The target was the endoribonuclease YbeY from Chloroflexota.

Target sequence: MDIDNRTDLIDFIIDENRLHSISENILTHYFDTIPELSLSFITPREIQELNKTYRGYDEVTDVLTFPSDGEVDPETGKEYLGDILICVSRASEQAASSNHPLQNEIELLLIHGLLHLLGYDHSDESQKEEMWALQNEYLDLFNINLGRKPGEDLGY

Starting minibinder sequence: MKTKITAALELINKLKEGENVKSYRIEKESGSYLVVEVEFKDGEVIRAPVFNKELKDYVLELIEEALQ

Folding the sequences together gives this model.
């Protein structure tokens, strides 16, 4: 997983090794060879414009995902899974309002984004229950403590 | 390190300034995959690999608009 930080949040500190560990642990359940993916921390303006253009909502969201169609990256020879985009400013507000660390919020959003890249969805009640049950299992597995109920509505 | 989506976002942001493309070259294209290199009138060159169909279509649309 490649990580890039474009956020406008000055004091943003994250444990990237833990994010890599979470992604690798999840992806080994689905792939014999772990695919490539990108995690990018972006500004509120950037994510709002993408959310408007591709999801039809003119608002800042906490996470967006752009799945790949199973294309192989010619530079790595690996399948490319897609992109996860996190608005750190929005995640920071949500972490503060829920009284847990920003790190825990970012880990939640990473898990949520990974499940979307794996083809899980929450467009109807049955899919929503399946996706959120699996998300809760990973939160427990990684000891990610939240100050709010897991499975509250998240961006794509 | 710069991600693939970051390179695509940088390209999109510059293309949206408008009327600023000198030339472009499609290095590779299939299905949902695009590698494009754009030379701007200010001399900047941005190469972006894109692995998503919606982003690919958006980038191509913006290039056509920015050639005006």
């Amino acid at each position: 997983m490649d990580i890039d930080n474009r956020t406008d949040l000055i004091d943003f500190i994250i444990d990237e090794n833990r994010l890599h560990s979470i992604s690798e642990n999840i992806l080994t359940h689905y792939f014999d060879t772990i695919p490539e993916l990108s995690l990018s921390f972006i500004t509120p303006r950037e994510i709002q414009e993408l959310n408007k253009t591709y999801r039809g909502y003119d608002e800042v969201t906490d996470v967006l995902t752009f799945p790949s169609d199973g294309e192989v990256d010619p530079e790595t020879g690996k399948e490319y899974l897609g992109d996860i985009l996190i608005c750190v400013s929005r995640a920071s507000e949500q972490a503060a309002s829920s009284n847990h660390p920003l790190q825990n919020e970012i880990e939640l959003l990473l898990i949520h984004g990974l499940l979307h890249l794996l083809g899980y969805d929450h467009s109807d009640e049955s899919q929503k229950e399946e996706m959120w049950a699996l998300q809760n299992e990973y939160l427990d597995l990684f000891n990610i403590n939240l100050g709010r109920k897991p499975g509250e509505d998240l961006g794509y | 390190m710069k991600t693939k989506i970051t390179a695509a976002l940088e390209l999109i942001n510059k293309l949206k300034e408008g009327e600023n493309v000198k030339s472009y070259r499609i290095e590779k294209e299939s299905g949902s995959y695009l590698v494009v290199e754009v030379e701007f009138k200010d001399g900047e060159v941005i190469r972006a690999p894109v692995f998503n169909k919606e982003l690919k279509d958006y980038v191509l649309e913006l290039i056509e608009e920015a050639l005006q």

All structures and binding outcomes described here came from computation, not from experimental measurement.

The first mutant, Phe51Thr, was predicted to bind more weakly than the starting design, which served as the reference. The binder's Phe51, in a loop, had packed against target Glu71, Asp73 and Tyr80, and its backbone had hydrogen-bonded to Ser68. With threonine, the complex could not be modelled confidently. A small polar side chain probably could not cover the same surface as the ring.

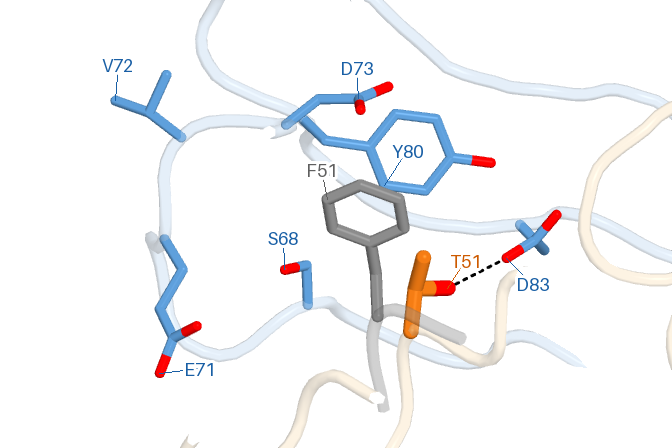
Phe51Thr near target Ser68, Glu71, Asp73 and Tyr80, with the old side chain gray, the new one orange and target residues blue. Dashes in these pictures mark polar contacts in a single prediction; some don't hold up in repeat predictions, and the text doesn't count them.

Ile5Ala left predicted binding about the same and was not kept. In the binder's first helix, Ile5 had rested on target Asp83 and Leu85, while alanine reached only Asp83. The contact with Leu85 was apparently dispensable.

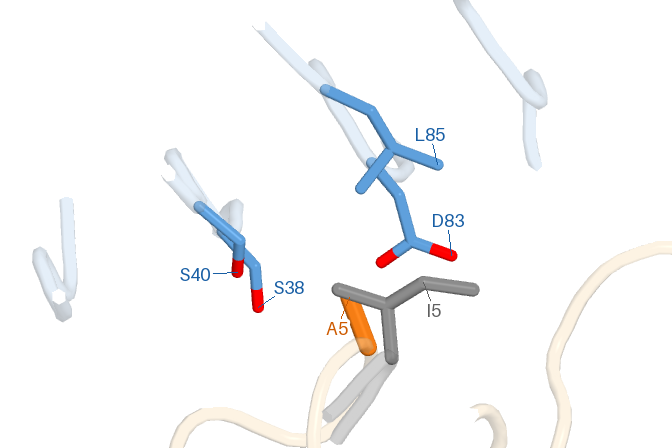
Ile5Ala with target Ser38, Ser40, Asp83 and Leu85.

Leu9Val/Glu54Lys was expected neither to help nor to hurt, so the reference stood. In the first helix, Val9 touched target Glu46 where leucine had touched Leu50. In the second, Lys54 still lay against target Tyr54 but lacked the glutamate's salt bridge to Arg55. Binder Tyr58 gained a hydrogen bond to target Glu49. Either both edits were mild or their effects cancelled.

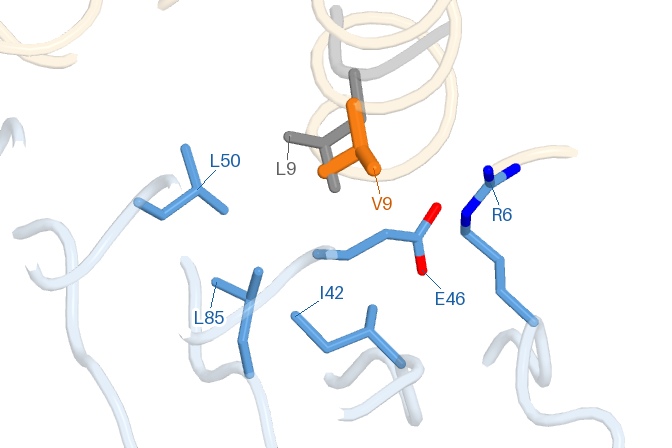
Leu9Val with target Arg6, Ile42, Glu46, Leu50 and Leu85.

The calculation was largely indifferent to Leu55Pro, which was not adopted. Leu55, in the binder's second helix, had packed against target Tyr54 and Phe66. Proline, which tends to disrupt helices, made no lasting contact, and the binder took a different pose. The result therefore said little about whether proline suited the original arrangement.

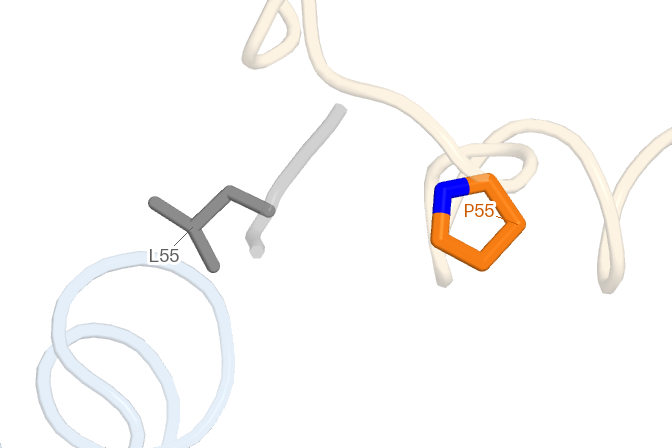
Leu55Pro, with the old binder overlaid on the new pose and no target residue near enough to show.

Leu55Tyr was disfavored by the calculation. Leucine's nonpolar packing against target Tyr54 and Phe66 gave way to a model with no reliable placement of the binder. A larger ring with a hydroxyl may have been hard to accommodate there.

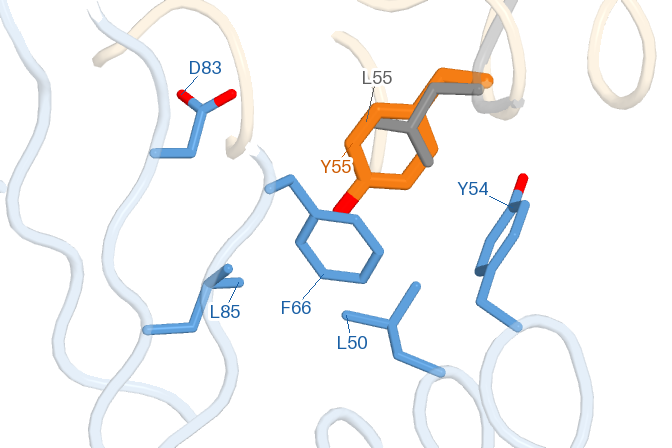
Leu55Tyr with target Leu50, Tyr54, Phe66, Asp83 and Leu85.

Thr6Tyr/Phe51Ile was expected to hurt greatly. Thr6, in the binder's first helix, had hydrogen-bonded to target Asp4 and packed against Asp4 and Arg6, while Phe51 had lain against Glu71, Asp73 and Tyr80. The mutant had no trustworthy bound model. Added bulk at position 6 and loss of the ring at 51 were both plausible causes and could not be separated.

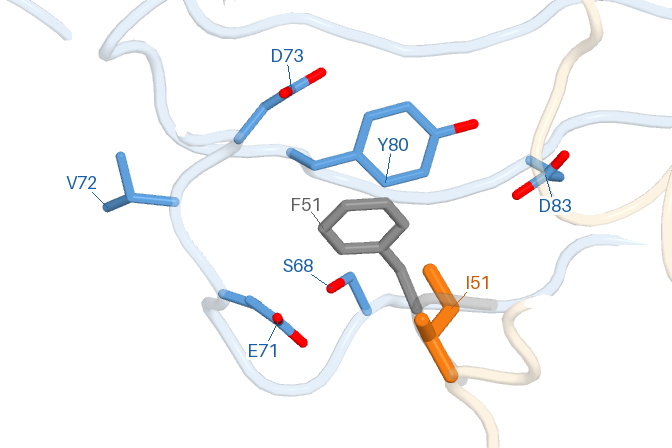
Phe51Ile with target Ser68, Glu71, Asp73 and Tyr80.

Phe51Arg was predicted to bind far more weakly. Arginine might seem a good partner for target Glu71 and Asp73, but no convincing complex emerged. Together with the threonine result, this suggested that the site needed the flat, nonpolar face of phenylalanine more than a complementary charge.

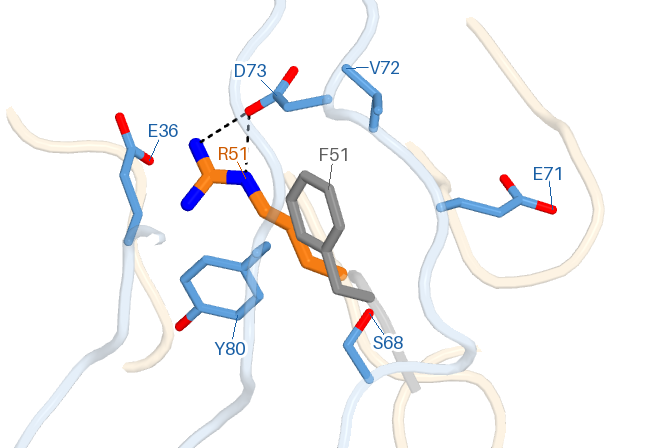
Phe51Arg with target Glu36, Ser68, Glu71, Asp73 and Tyr80.

Glu54Asn made little difference to predicted binding and was set aside. Asparagine kept the packing on target Tyr54 but lost the salt bridge to Arg55, and binder Ser32 stopped packing on target Asp69. As the lysine had hinted, that salt bridge seemed to contribute little.

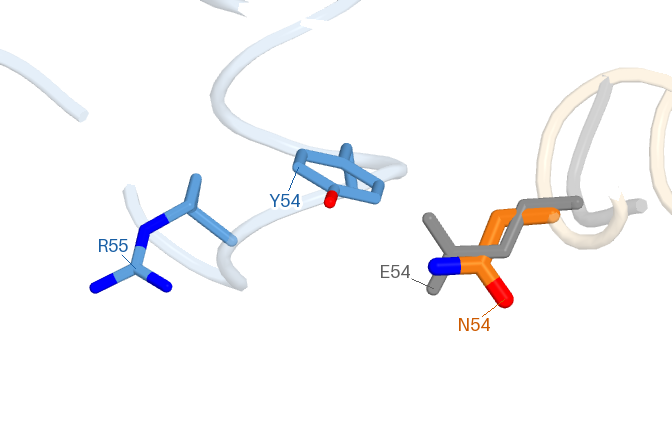
Glu54Asn with target Tyr54 and Arg55.

Glu17Asp was favored by the calculation and became the new reference. Glu17, in the binder's first helix, had made no persistent contact, whereas the shorter aspartate formed a salt bridge with target Arg45, a likely source of the gain. Elsewhere, binder Tyr58 picked up a hydrogen bond to target Glu49. Binder Thr6, Leu9 and Glu54 lost their contacts with target Arg6, Leu50 and Arg55, respectively.

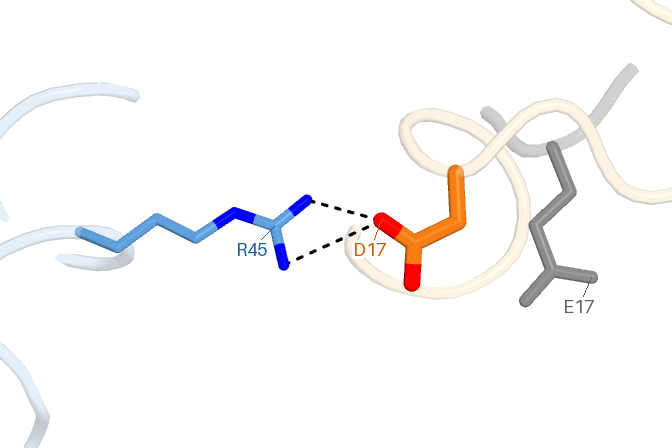
Glu17Asp with target Arg45.

Glu10Asp was predicted to bind far more tightly and was carried forward on top of Asp17. Both acids at this first-helix position formed a salt bridge with target Arg6, and the mutant added one between binder Lys4 and target Glu36. Aspartate, having fewer rotatable bonds, may have held the arginine in a better geometry, though the contacts alone did not account for so large a change.

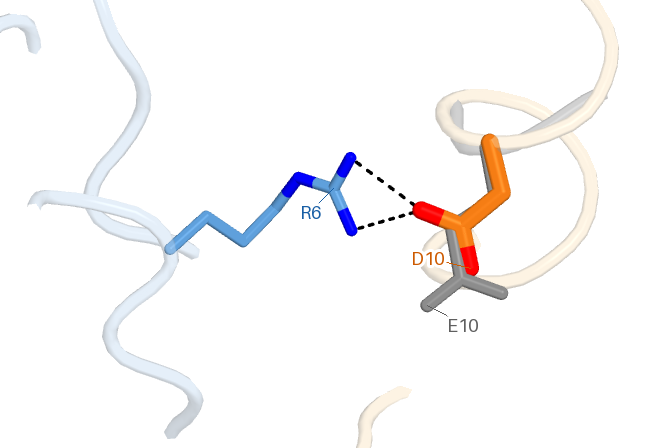
Glu10Asp with target Arg6.

Met1Ser/Glu54Phe was expected to help, and both edits entered the reference. At the binder's N-terminus, methionine had only grazed target Asp2, Ile3 and Asp4, and serine grazed the latter two. Glu54 had packed on target Tyr54 alone, while phenylalanine also reached Thr53 and Phe66. A nonpolar side chain against this aromatic patch was a reasonable explanation, but neither edit was tested alone.

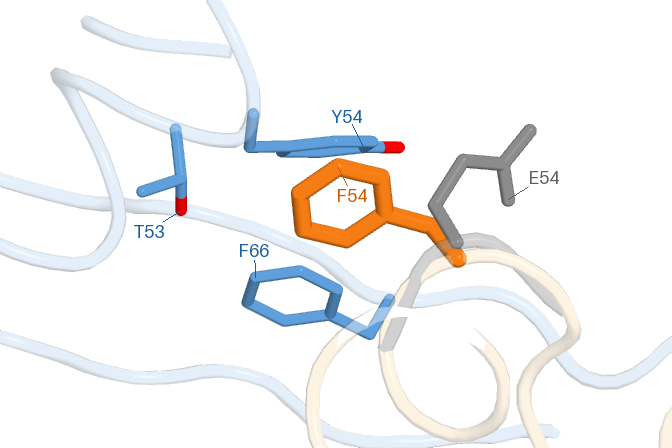
Glu54Phe with target Thr53, Tyr54 and Phe66.

With Pro49Gln, predicted binding was essentially unchanged, and proline was retained. This position in the binder's third strand had made no stable contact, and glutamine merely brushed target Asp73 and Glu75. A new backbone hydrogen bond between binder Thr6 and target Arg6 brought no evident benefit.

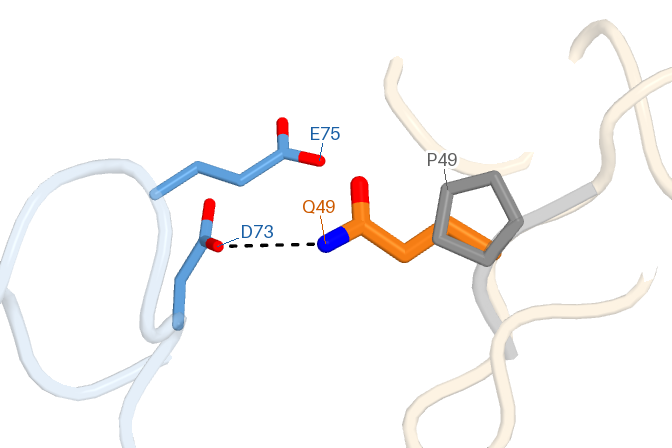
Pro49Gln with target Asp73 and Glu75.

Leu9Gly was strongly disfavored by the calculation. In the current reference, binder Leu9 packed on target Arg6, and with glycine the bound arrangement became uncertain. Since valine had been tolerated in a double mutant, the likely problem was losing the side chain altogether, along with glycine's tendency to loosen a helix.

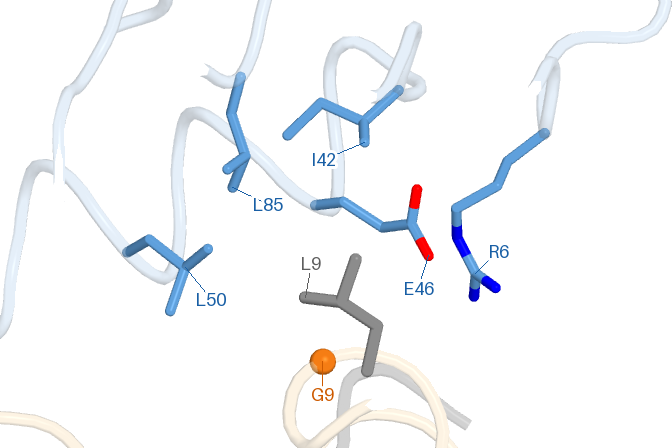
Leu9Gly overlaid on the earlier design's pose, with target Arg6, Ile42, Glu46, Leu50 and Leu85.

Asn52Asp was expected to hurt. The binder's loop asparagine had packed on target Phe66 and hydrogen-bonded to the backbone of Pro67, and aspartate kept only the packing. This fitted the chemistry, since an amide can donate a hydrogen bond to a backbone carbonyl and a carboxylate cannot.

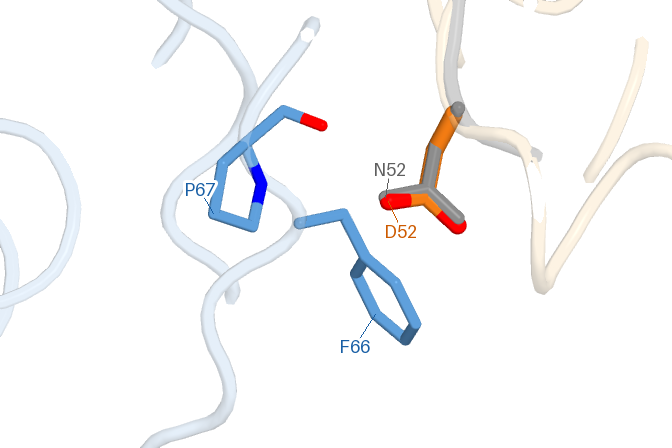
Asn52Asp with target Phe66 and Pro67.

Asp17Tyr/Leu55Phe was predicted to bind much more weakly. Tyr17 traded the salt bridge with target Arg45 for packing against it and a hydrogen bond to Glu49. Phe55 touched target Leu50 as well as Phe66, which by then was leucine's only partner. Binder Thr6 gained a backbone hydrogen bond to target Arg6, but binder Tyr33 and Asn52 lost their packing on target Glu71 and Phe66. The missing charge pair, crowding by the ring at 55, or both could have been responsible.

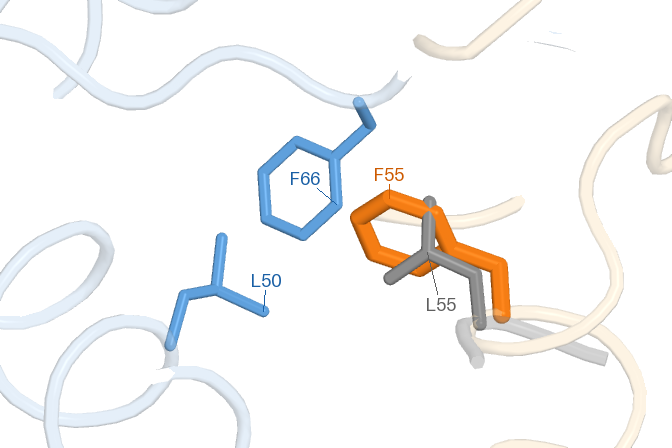
Leu55Phe with target Leu50 and Phe66.

Phe54Ile came out about level in the calculation, so phenylalanine stayed. Isoleucine packed on target Tyr54 without reaching Thr53 or Phe66, and binder Tyr58 gained packing on target Glu49. The ring's wider reach was apparently not essential.

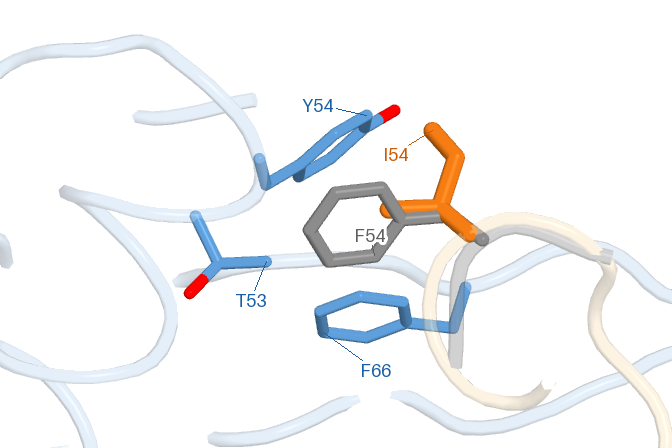
Phe54Ile with target Thr53, Tyr54 and Phe66.

Lys53Ile/Leu55Gly was expected to hurt badly. Neither lysine nor isoleucine at binder position 53, in the second helix, made a lasting contact. Gly55 gave up the packing on target Phe66 and formed a backbone-to-backbone hydrogen bond with Thr53 as the binder shifted. Binder Ile5, Thr6 and Leu9 now met target Phe66, Arg6 and Glu46, but binder Thr3 came away from target Asp2, Ile3 and Asp4. Removing leucine may have let the binder slide, although a role for Ile53 could not be excluded.

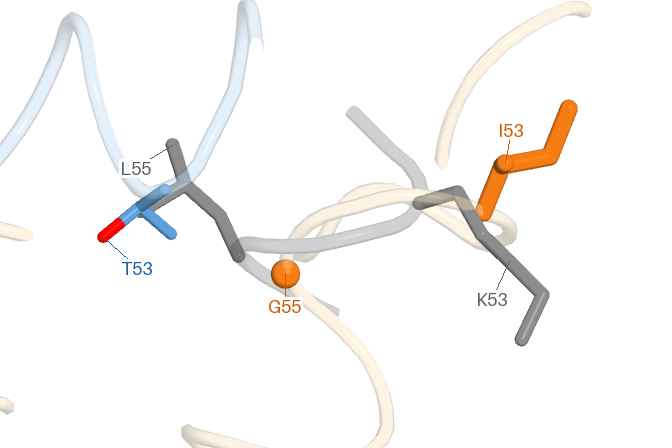
Lys53Ile/Leu55Gly with target Thr53, the old binder overlaid on the new pose.

The calculation disfavored Ile5Met. Methionine touched target Asp83 and Leu85 just as isoleucine had, and binder Phe51 regained packing on target Glu71. However, binder Asn13 lost its packing on target Glu46, Asp17 its salt bridge to Arg45, and Ser32 its backbone hydrogen bond to Glu71. Given that alanine had been tolerated, the longer side chain may have nudged the helix out of place.

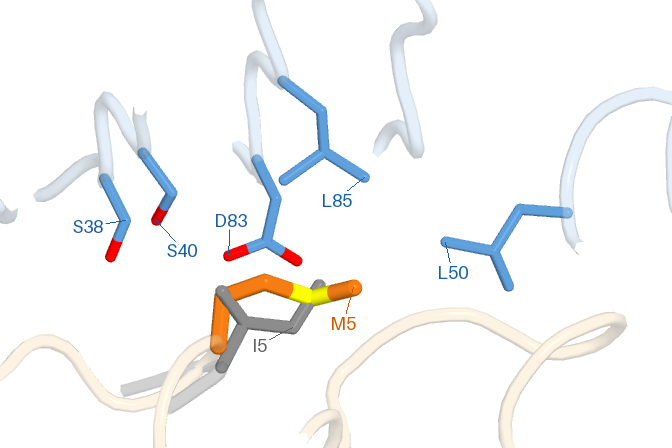
Ile5Met with target Ser38, Ser40, Leu50, Asp83 and Leu85.

Leu55Glu was predicted to bind far more weakly. Glutamate left target Phe66 and only skimmed Thr53 and Tyr54 in a shifted pose. Binder Lys2, Lys4 and Ile5 found new partners in target Tyr80, Asp2 and Tyr54, while binder Thr3 again lost its packing on target Asp2, Ile3 and Asp4. A charge was probably poorly suited to the nonpolar site that leucine had occupied.

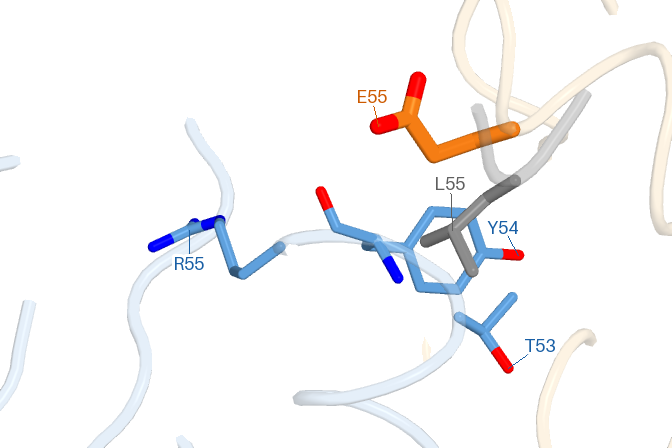
Leu55Glu with target Thr53, Tyr54 and Arg55, the old binder overlaid on the new pose.

The best design overall was Met1Ser/Glu10Asp/Glu17Asp/Glu54Phe. It was predicted to bind far more tightly than the starting design, with a confidently modelled interface.

Final sequence: SKTKITAALDLINKLKDGENVKSYRIEKESGSYLVVEVEFKDGEVIRAPVFNKFLKDYVLELIEEALQ

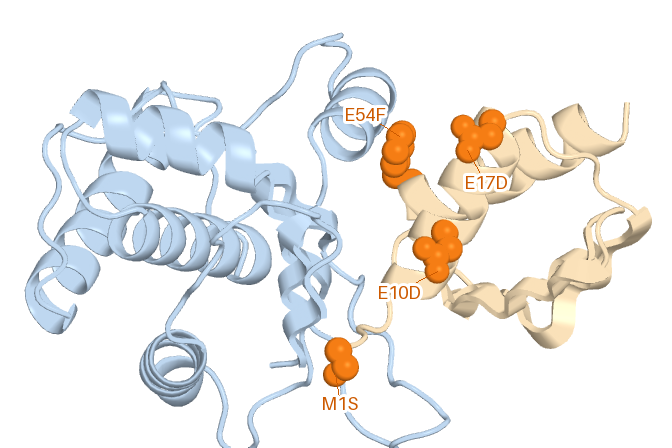
The whole final complex, with the target pale blue, the binder pale orange and the side chains that differ from the start as orange spheres.

Against this target, the predictions favored short acidic side chains along the binder's first helix: Asp10 facing target Arg6, which gave the largest gain, and Asp17 facing Arg45. They also favored an aromatic ring at binder position 51 against target Asp73 and Tyr80, a hydrogen-bond donor at 52 for the Pro67 backbone, and leucine at 55 against Phe66. At binder position 54, phenylalanine and isoleucine did about equally well beside target Tyr54. Position 5 accepted isoleucine or alanine, and position 9 leucine or, apparently, valine.

The final model also had binder Thr3 on the target's N-terminal strand and Ser40, and salt bridges from binder Lys4 to target Glu36 and Asp73, Lys16 to Glu49, and Arg47 to Glu75. These binder positions were never varied, so their importance remained untested.

The predictions argued against threonine or arginine at binder position 51, aspartate at 52, methionine at 5, glycine at 9, and tyrosine or glutamate at 55. Proline at 55 broke even only in a different pose. Tyrosine at 6 or 17, isoleucine at 51 or 53, and phenylalanine or glycine at 55 appeared only in strongly disfavored double mutants, leaving their individual effects uncertain.